User: What is the target, and where does the binder sit?

Expert: It is a methylated-DNA--protein-cysteine methyltransferase from Petrotogaceae, a DNA repair enzyme, possibly just one domain of it. The site is largely helical, with flanking loops, and mixes hydrophobic side chains with charged ones.

User: Here is the target sequence: MKTILSTDPGDIVIHIEGEKIVKIEFAKIKTSQIYDDKSKKFYDIIYSFLFGKLERVPITCFDMPGKTHFAKKVYNYLYMTEKGTVISYKELAQKVGNEKAYRVVGNLMKNNPLPIIIPCHRVIKSNGELGNFTPGIEWKEYLLNLEKYSIRR

And here is the starting design, a 69-residue minibinder: QKIKKAIEILKEAAEFADEDLRKQLEMAIEIFEEGDDNSRELGEFMLKQIKKDYKADRDLIEKAEEALR

The predicted pose of the binder on its target:
Amino acid sequence: MKTILSTDPGDIVIHIEGEKIVKIEFAKIKTSQIYDDKSKKFYDIIYSFLFGKLERVPITCFDMPGKTHFAKKVYNYLYMTEKGTVISYKELAQKVGNEKAYRVVGNLMKNNPLPIIIPCHRVIKSNGELGNFTPGIEWKEYLLNLEKYSIRR
Amino acid sequence: QKIKKAIEILKEAAEFADEDLRKQLEMAIEIFEEGDDNSRELGEFMLKQIKKDYKADRDLIEKAEEALR
Repeated sequence: MKTILSTDPGDIVIHIEGEKIVKIEFAKIKTSQIYDDKSKKFYDIIYSFLFGKLERVPITCFDMPGKTHFAKKVYNYLYMTEKGTVISYKELAQKVGNEKAYRVVGNLMKNNPLPIIIPCHRVIKSNGELGNFTPGIEWKEYLLNLEKYSIRR
Repeated sequence: QKIKKAIEILKEAAEFADEDLRKQLEMAIEIFEEGDDNSRELGEFMLKQIKKDYKADRDLIEKAEEALR
């Protein structure tokens, strides 16, 4: 089951299994919004997170990703950060117990199955540059702008 | 020790919490149970954020934070 939230850069595709969001994808093709009666609550939650007052997607809506202990710590830390804040790859690695693992943190951001919910767009380079973002840098810029973070060039 | 006491207080708080708060406290407990300094720091950060989100349930969370000091 899926629902689609259309935005300026494209579509956010929300995949739902049972009562959980299991995957979020970004698509550049803009389509009509599709509401399924069973998926409407998840559409509304993501919409309220992106555009409304919801600070955090409720943990009841998903299972925390991460197949390793380190990965779960990384995703837990990110989930608890606030809108409008950023953290560097090195700082995030340090906060979860292994400063040397900043490259592993980068791979975890690349492979994050639940972007937006686990806000990998808040992870930037130490020098303030945005770094990579798998869906495209324009999505990272868009998400940070929605959170009112001032992107520096 | 201090971490063990804090975990006991958090487990009590989780027993009386609604589902969303309970799951967040359980995630923090799991992190604290790892026992190393970085896991403690992460757990404390999680409690700080949970406390902001659930103002009505702050008393037991604050008790757990005090036990860690």

How do I judge edits to it?

Expert: Every structure and outcome here comes from a computational prediction, not an experiment. Each step edits the binder and is compared with the parent sequence, the best design so far. Edits carry forward only when the variant beats that parent.

User: Step 1 is K23L/D36M. K23, in helix 2, lies against target I59 and near the like-charged K20; loop residue D36 grazes target K73. Is the variant predicted to retain less affinity than the parent?

Expert: Yes, it retains less. L23 rests against target I59 and T60, and M36 still only grazes K73. Binder D20, M27 and S39 lose contacts with target P58, M64 and K73 respectively, which may outweigh relieving the charge repulsion.

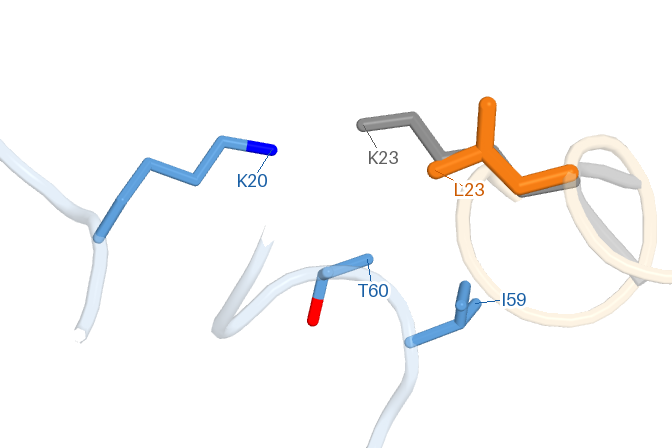
K23L with target K20, I59 and T60, showing the old side chain in gray, the new one in orange and target residues in blue. Throughout, dashed lines are the polar contacts of just the one model drawn; the description keeps to bonds found in a majority of the models.

User: Step 2 is D36E/L42K. D36 skims target K73, and L42, in helix 3, nestles against K73 and Y77. Is this predicted to harm or help the complex?

Expert: To harm it greatly. No reliable placement of the binder emerges. A lysine at 42 would put positive charge into a hydrophobic contact beside target K73, a plausible cause, though D36E may contribute.

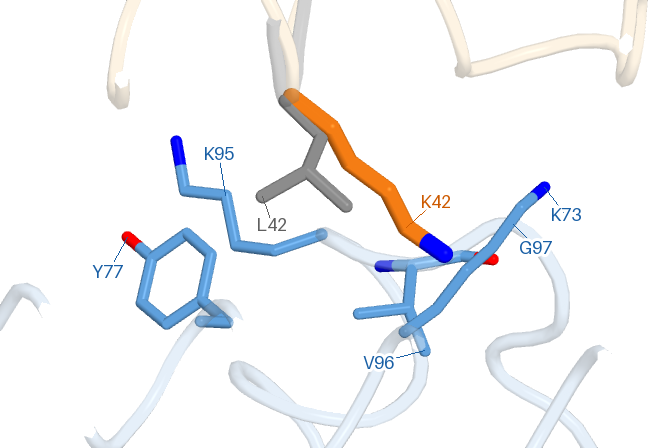
L42K, with the variant laid onto the earlier pose, near target K73, Y77 and V96.

User: Step 3 is N38S/E41W, both in helix 3. N38 touches target G97, while E41 has no consistent partner. Is the variant a stronger binder in the prediction?

Expert: Yes, stronger, so it becomes the parent sequence. S38 hydrogen-bonds to target K73 and the backbone of V96, and W41 lies against Y77 and K95. Binder M46 also reaches target N76, although binder E34 loses its salt bridge to K73. A small hydroxyl and a broad aromatic ring both seem to suit this patch, but their shares cannot be separated.

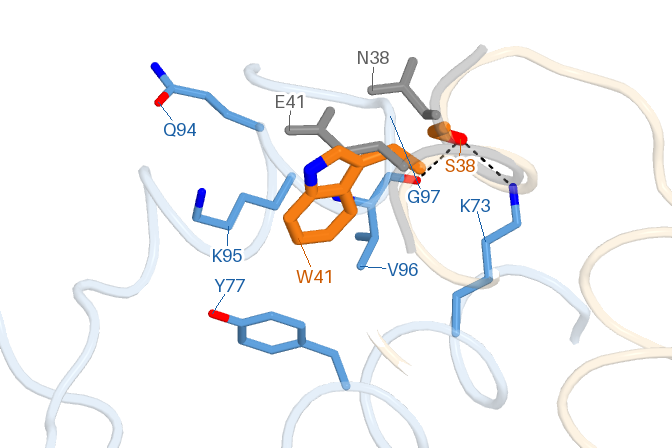
N38S/E41W beside target K73, Y77, K95 and V96.

User: Step 4 is S39G/Q49P, also in helix 3. S39 hydrogen-bonds to target K73; Q49 rests on M80 and hydrogen-bonds to its backbone and to E82. Is predicted binding tighter, looser or the same?

Expert: Much looser. G39 hardly reaches target K73, and P49 only leans on M80, so those hydrogen bonds are gone. Glycine and proline also tend to destabilize helices, which probably adds to the cost.

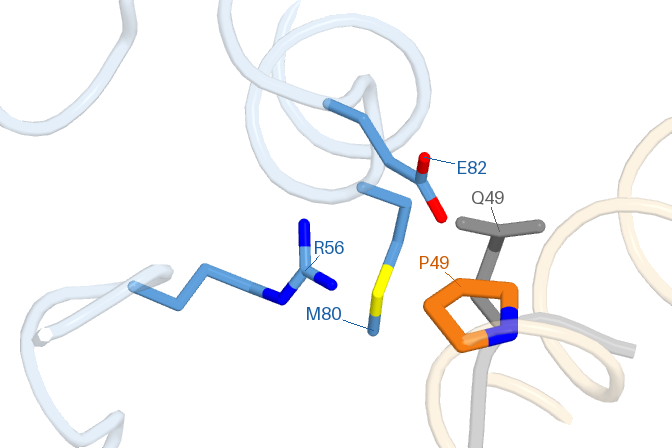
Q49P with target R56, M80 and E82.

User: Step 5 is M46L/Q49R. M46, in helix 3, contacts target N76 and M80, and Q49 links M80 and E82. Does modelled affinity fall?

Expert: Yes, it falls. L46 keeps only target M80. R49 retains its contact and backbone bond with M80 but does not engage E82, despite the opposite charge. Binder M27 trades target M64 for N76, and binder S38 loses its backbone bond to V96. The original side chains may simply fit this spacing better.

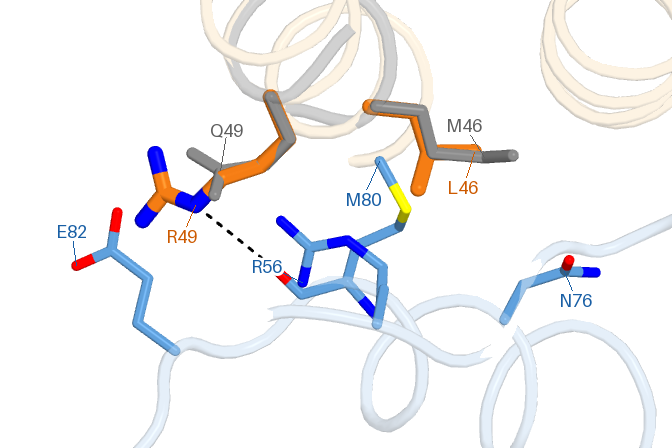
M46L/Q49R near target N76, M80 and E82.

User: Step 6 is F45Y/K52I, in helix 3. F45 sits against target Y77 and M80, and K52 forms a salt bridge with E82. Is the expected effect harmful or helpful?

Expert: Very harmful. Y45 keeps the same partners, but I52 only brushes target E82 and cannot pair with its charge. The missing salt bridge is the visible suspect, though tyrosine's hydroxyl may also be unwelcome in a hydrophobic contact.

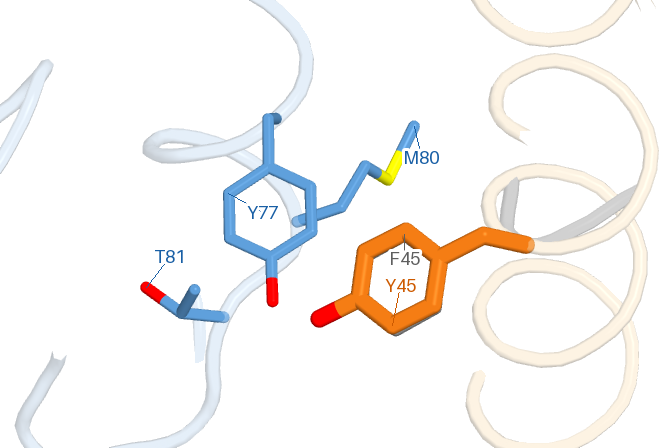
F45Y with target Y77, M80 and T81.

User: Step 7 is D20E/S38L. Binder D20, in helix 2, touches target P58 and hydrogen-bonds to the I59 backbone; S38 bonds to K73 and V96. Is this a stronger predicted binder?

Expert: No, far weaker. The binder moves: E20 pairs with target K20 but approaches the like-charged D63, and binder E19 and K23 leave target T60 and I59. L38 contacts target Y77, K95 and V96 without serine's hydrogen bonds. Binder E30 and W41 gain target H69 and M80, apparently too little compensation for the lost anchoring.

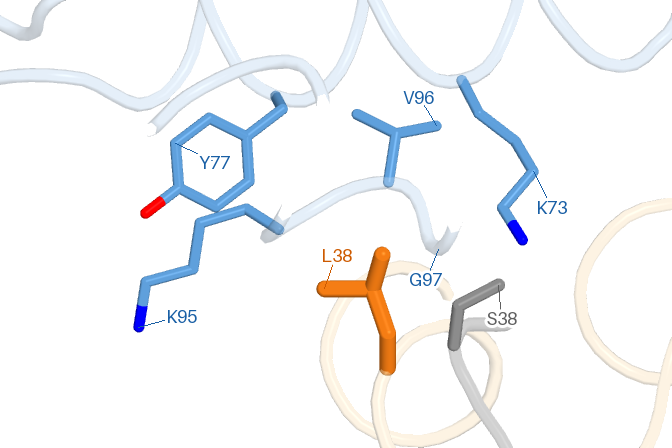
S38L among target K73, Y77, K95 and V96.

User: Step 8 is Q24N/L42I. Q24, in helix 2, rests on target I59, and L42 on K73 and Y77. What is the computed verdict on binding?

Expert: Tighter, and both edits join the parent sequence. N24 lightly touches target I59, Y79 and M80, and I42 does likewise with K73, K95 and V96. Binder I31 now settles against target K73 and N76, while binder D20 and S39 lose their hydrogen bonds. The reshaped side chains may let helix 2 seat better, but the contacts do not clearly explain the gain.

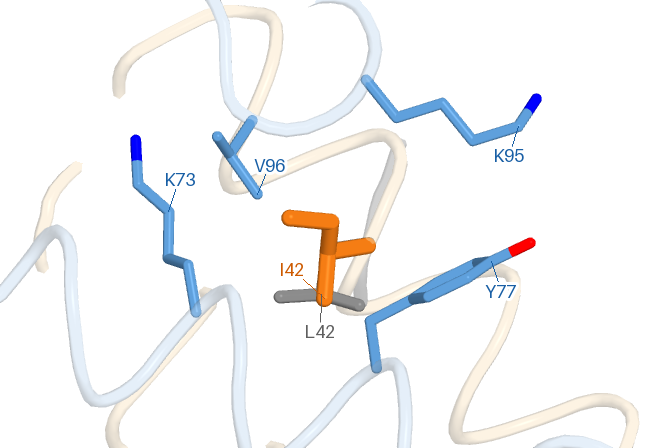
L42I with target K73, Y77, K95 and V96.

User: Step 9 is F45T/M46H. F45 covers target Y77, M80 and T81, and M46 meets N76 and M80. Does the variant keep less predicted affinity?

Expert: Yes, far less, and the binder has no dependable position on the target. Both edits put more polar side chains into the hydrophobic cluster around target M80, probably dismantling the center of the interface.

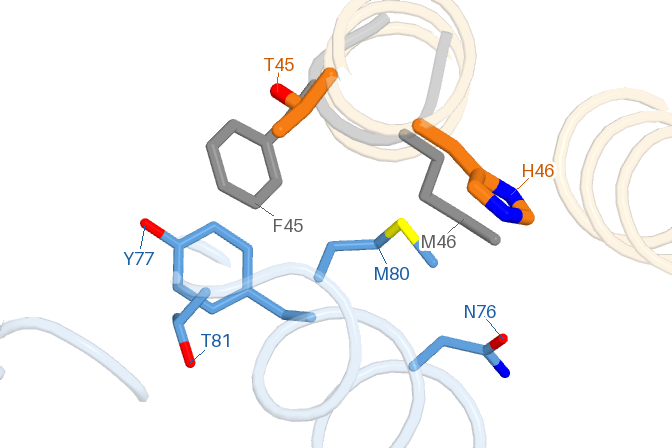
F45T/M46H beside target N76, Y77, M80 and T81.

User: Step 10 is E34Q/A56G. E34, in helix 2, leans on target H69; binder A56, in a loop, makes no regular contact. Does the prediction call this harmful or helpful?

Expert: Helpful, so this is the new parent sequence. Q34 hydrogen-bonds to the backbone of target H69 and lies against H69 and K73, while binder I31 adds target K72. An amide can donate a hydrogen bond where a carboxylate cannot, which may explain the gain. G56 stays off the target, but an indirect effect remains possible.

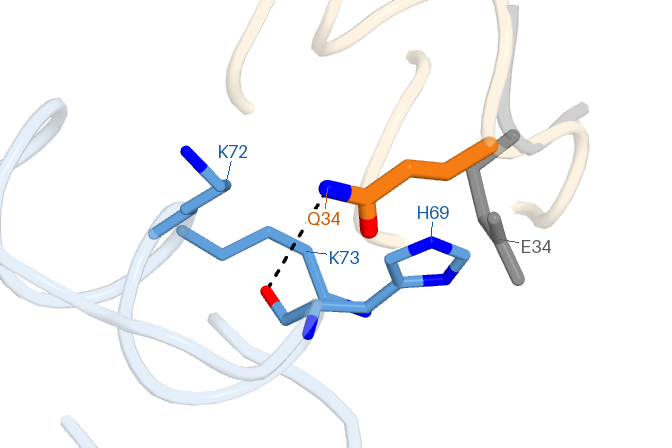
E34Q with target H69, K72 and K73.

User: Step 11 is E30R/S38D. E30, in helix 2, forms a salt bridge with target K72, and S38 bonds to K73 and V96. Is the variant expected to bind more strongly?

Expert: No, much more weakly. R30 finds no lasting partner, D38 touches target V96 without hydrogen bonds, and binder I31 loses target K72. Arginine is probably repelled by that lysine, and aspartate, like leucine earlier, does not reproduce serine's bonding.

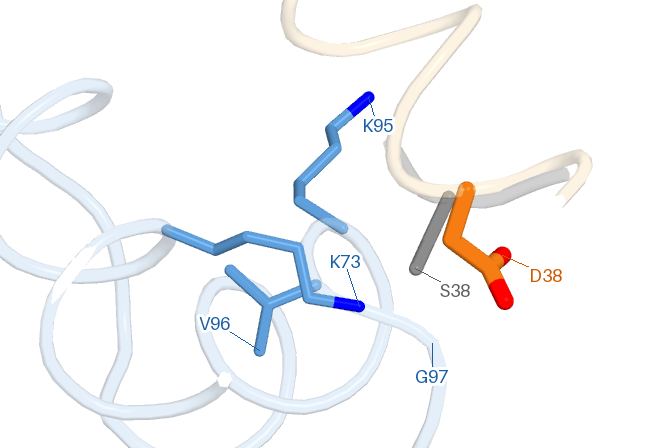
S38D near target K73, K95, V96 and G97.

User: Step 12 is F45M/E65I. F45 contacts target Y77 and M80; E65, in helix 4, has no stable contact. Tighter, looser or unchanged in the model?

Expert: Looser. M45 keeps both partners and I65 stays clear of the target, but binder Q49 loses its bond to the backbone of target M80. A flexible chain may support this patch less well than a flat ring, though E65I could also matter.

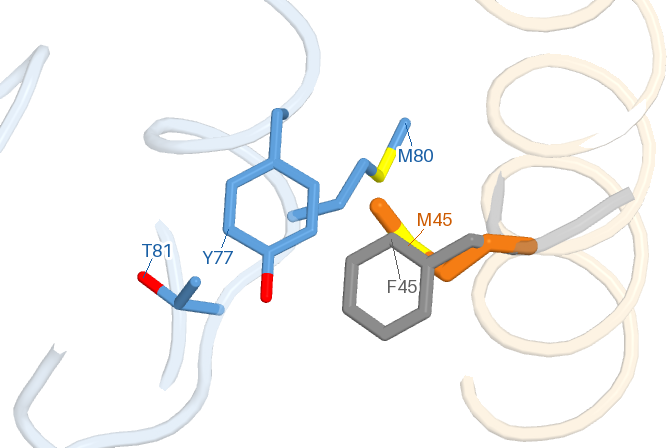
F45M with target Y77, M80 and T81.

User: Step 13 is F16V/M46V. F16, in helix 1, does not consistently meet the target, while M46 spans target N76 and M80. Is computed affinity lower?

Expert: Yes, lower. V16 remains uninvolved, and V46 reaches only target N76. The binder repositions: its E19 and K23 leave target T60 and I59, its K23 pairs with target D63, and its D20 pairs with target K20 while nearing D63. Valine may be too short at 46, and shrinking F16 could disturb the binder's fold.

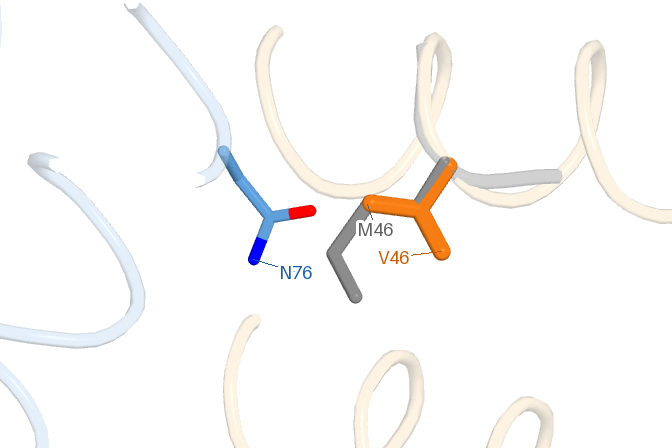
M46V and target N76, with the old binder laid onto the new pose.

User: Step 14 is A28I/F45M. A28, in helix 2, has no persistent contact, and F45 lies on target Y77 and M80. Is the modelled complex harmed or helped?

Expert: Harmed. I28 gains no partner, M45 keeps only target M80, and the binder slides as in step 13. Both variants containing F45M fare worse, suggesting the ring matters, although neither tests that edit alone.

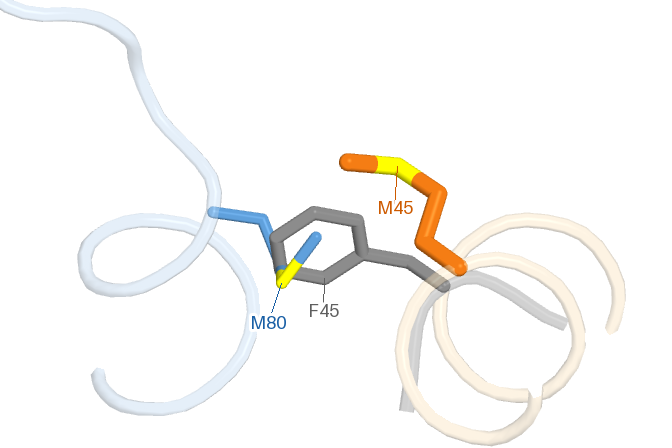
F45M and target M80, with the old binder laid onto the new pose.

User: Step 15 is A28I/K55P. Neither A28 nor loop residue K55 regularly touches the target. Is predicted binding stronger?

Expert: No, weaker. The replacements also stay off the target, and binder I31 loses target K72. The contacts explain little here; extra bulk at 28 or a stiffer loop might alter the binder's shape.

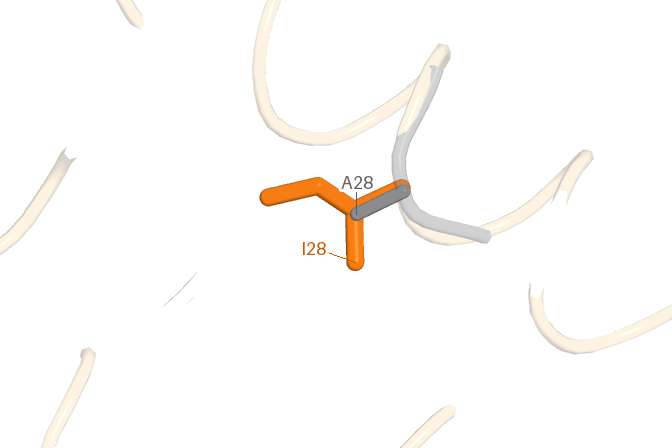
A28I, with no target residue close enough to draw.

User: Step 16 is N24D/S39D. N24 rests against target I59, and S39 just brushes K73. Which way does predicted binding go?

Expert: Far looser, with no trustworthy binding arrangement. Burying a charge beside the hydrophobic target I59 could be costly, but without a reliable structure neither aspartate can be singled out.

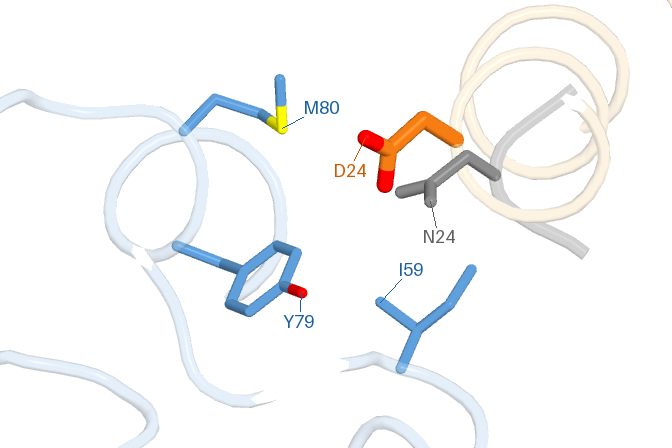
N24D near target I59, Y79 and M80.

User: Step 17 is E30K/K52E. E30 forms a salt bridge with target K72, and K52 with target E82. Is the variant expected to retain less affinity?

Expert: Yes, much less. K30 lies against target H69, E52 has no firm partner, and the binder shifts as in step 13. Each edit turns an attractive charge pair into a repulsive one, the likely reason.

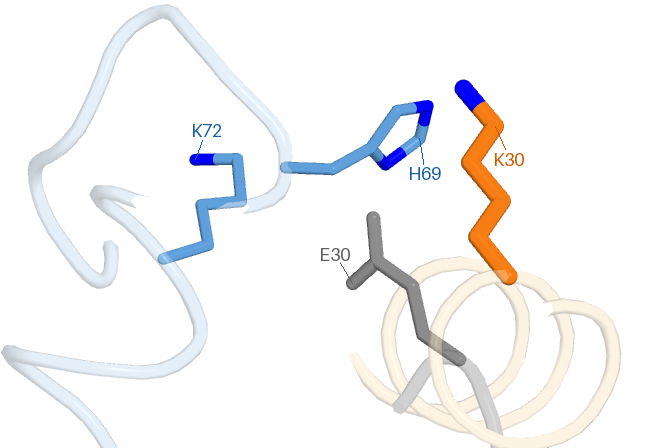
E30K with target H69 and K72.

User: Which design comes out best?

Expert: The parent sequence from step 10, carrying Q24N/E34Q/N38S/E41W/L42I/A56G. It is predicted to bind far better than the start, with a confidently modelled interface: QKIKKAIEILKEAAEFADEDLRKNLEMAIEIFEQGDDSSRWIGEFMLKQIKKDYKGDRDLIEKAEEALR

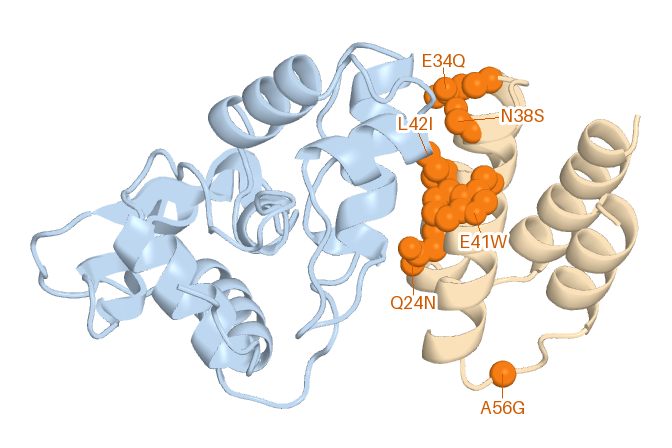
The final complex, with the target in pale blue, the binder in pale orange and side chains that differ from the start as orange spheres.

User: What does this target want from a binder?

Expert: The predictions favor a hydrophobic center on helix 3: tryptophan at 41, isoleucine at 42, phenylalanine at 45, methionine at 46 and isoleucine at 50, covering target K73, N76, Y77, M80, K95 and V96. Helix 2 adds M27 against target I59 and M64, I31 against K72, K73 and N76, and a neutral N24 beside I59.

Around that center, they favor serine at 38 bonding to target K73 and V96, glutamine at 34 for the H69 backbone, and glutamine at 49 for M80 and E82. Complementary charges line the rim, with binder E30, D36, K52 and D53 meeting target K72, K73, E82 and R56 respectively.

Since edits come in pairs, individual preferences remain inferences. The predictions argue against reversing rim charges, putting polar or charged groups into the hydrophobic center, replacing F45, M46 or S38, and placing proline or glycine within helix 3.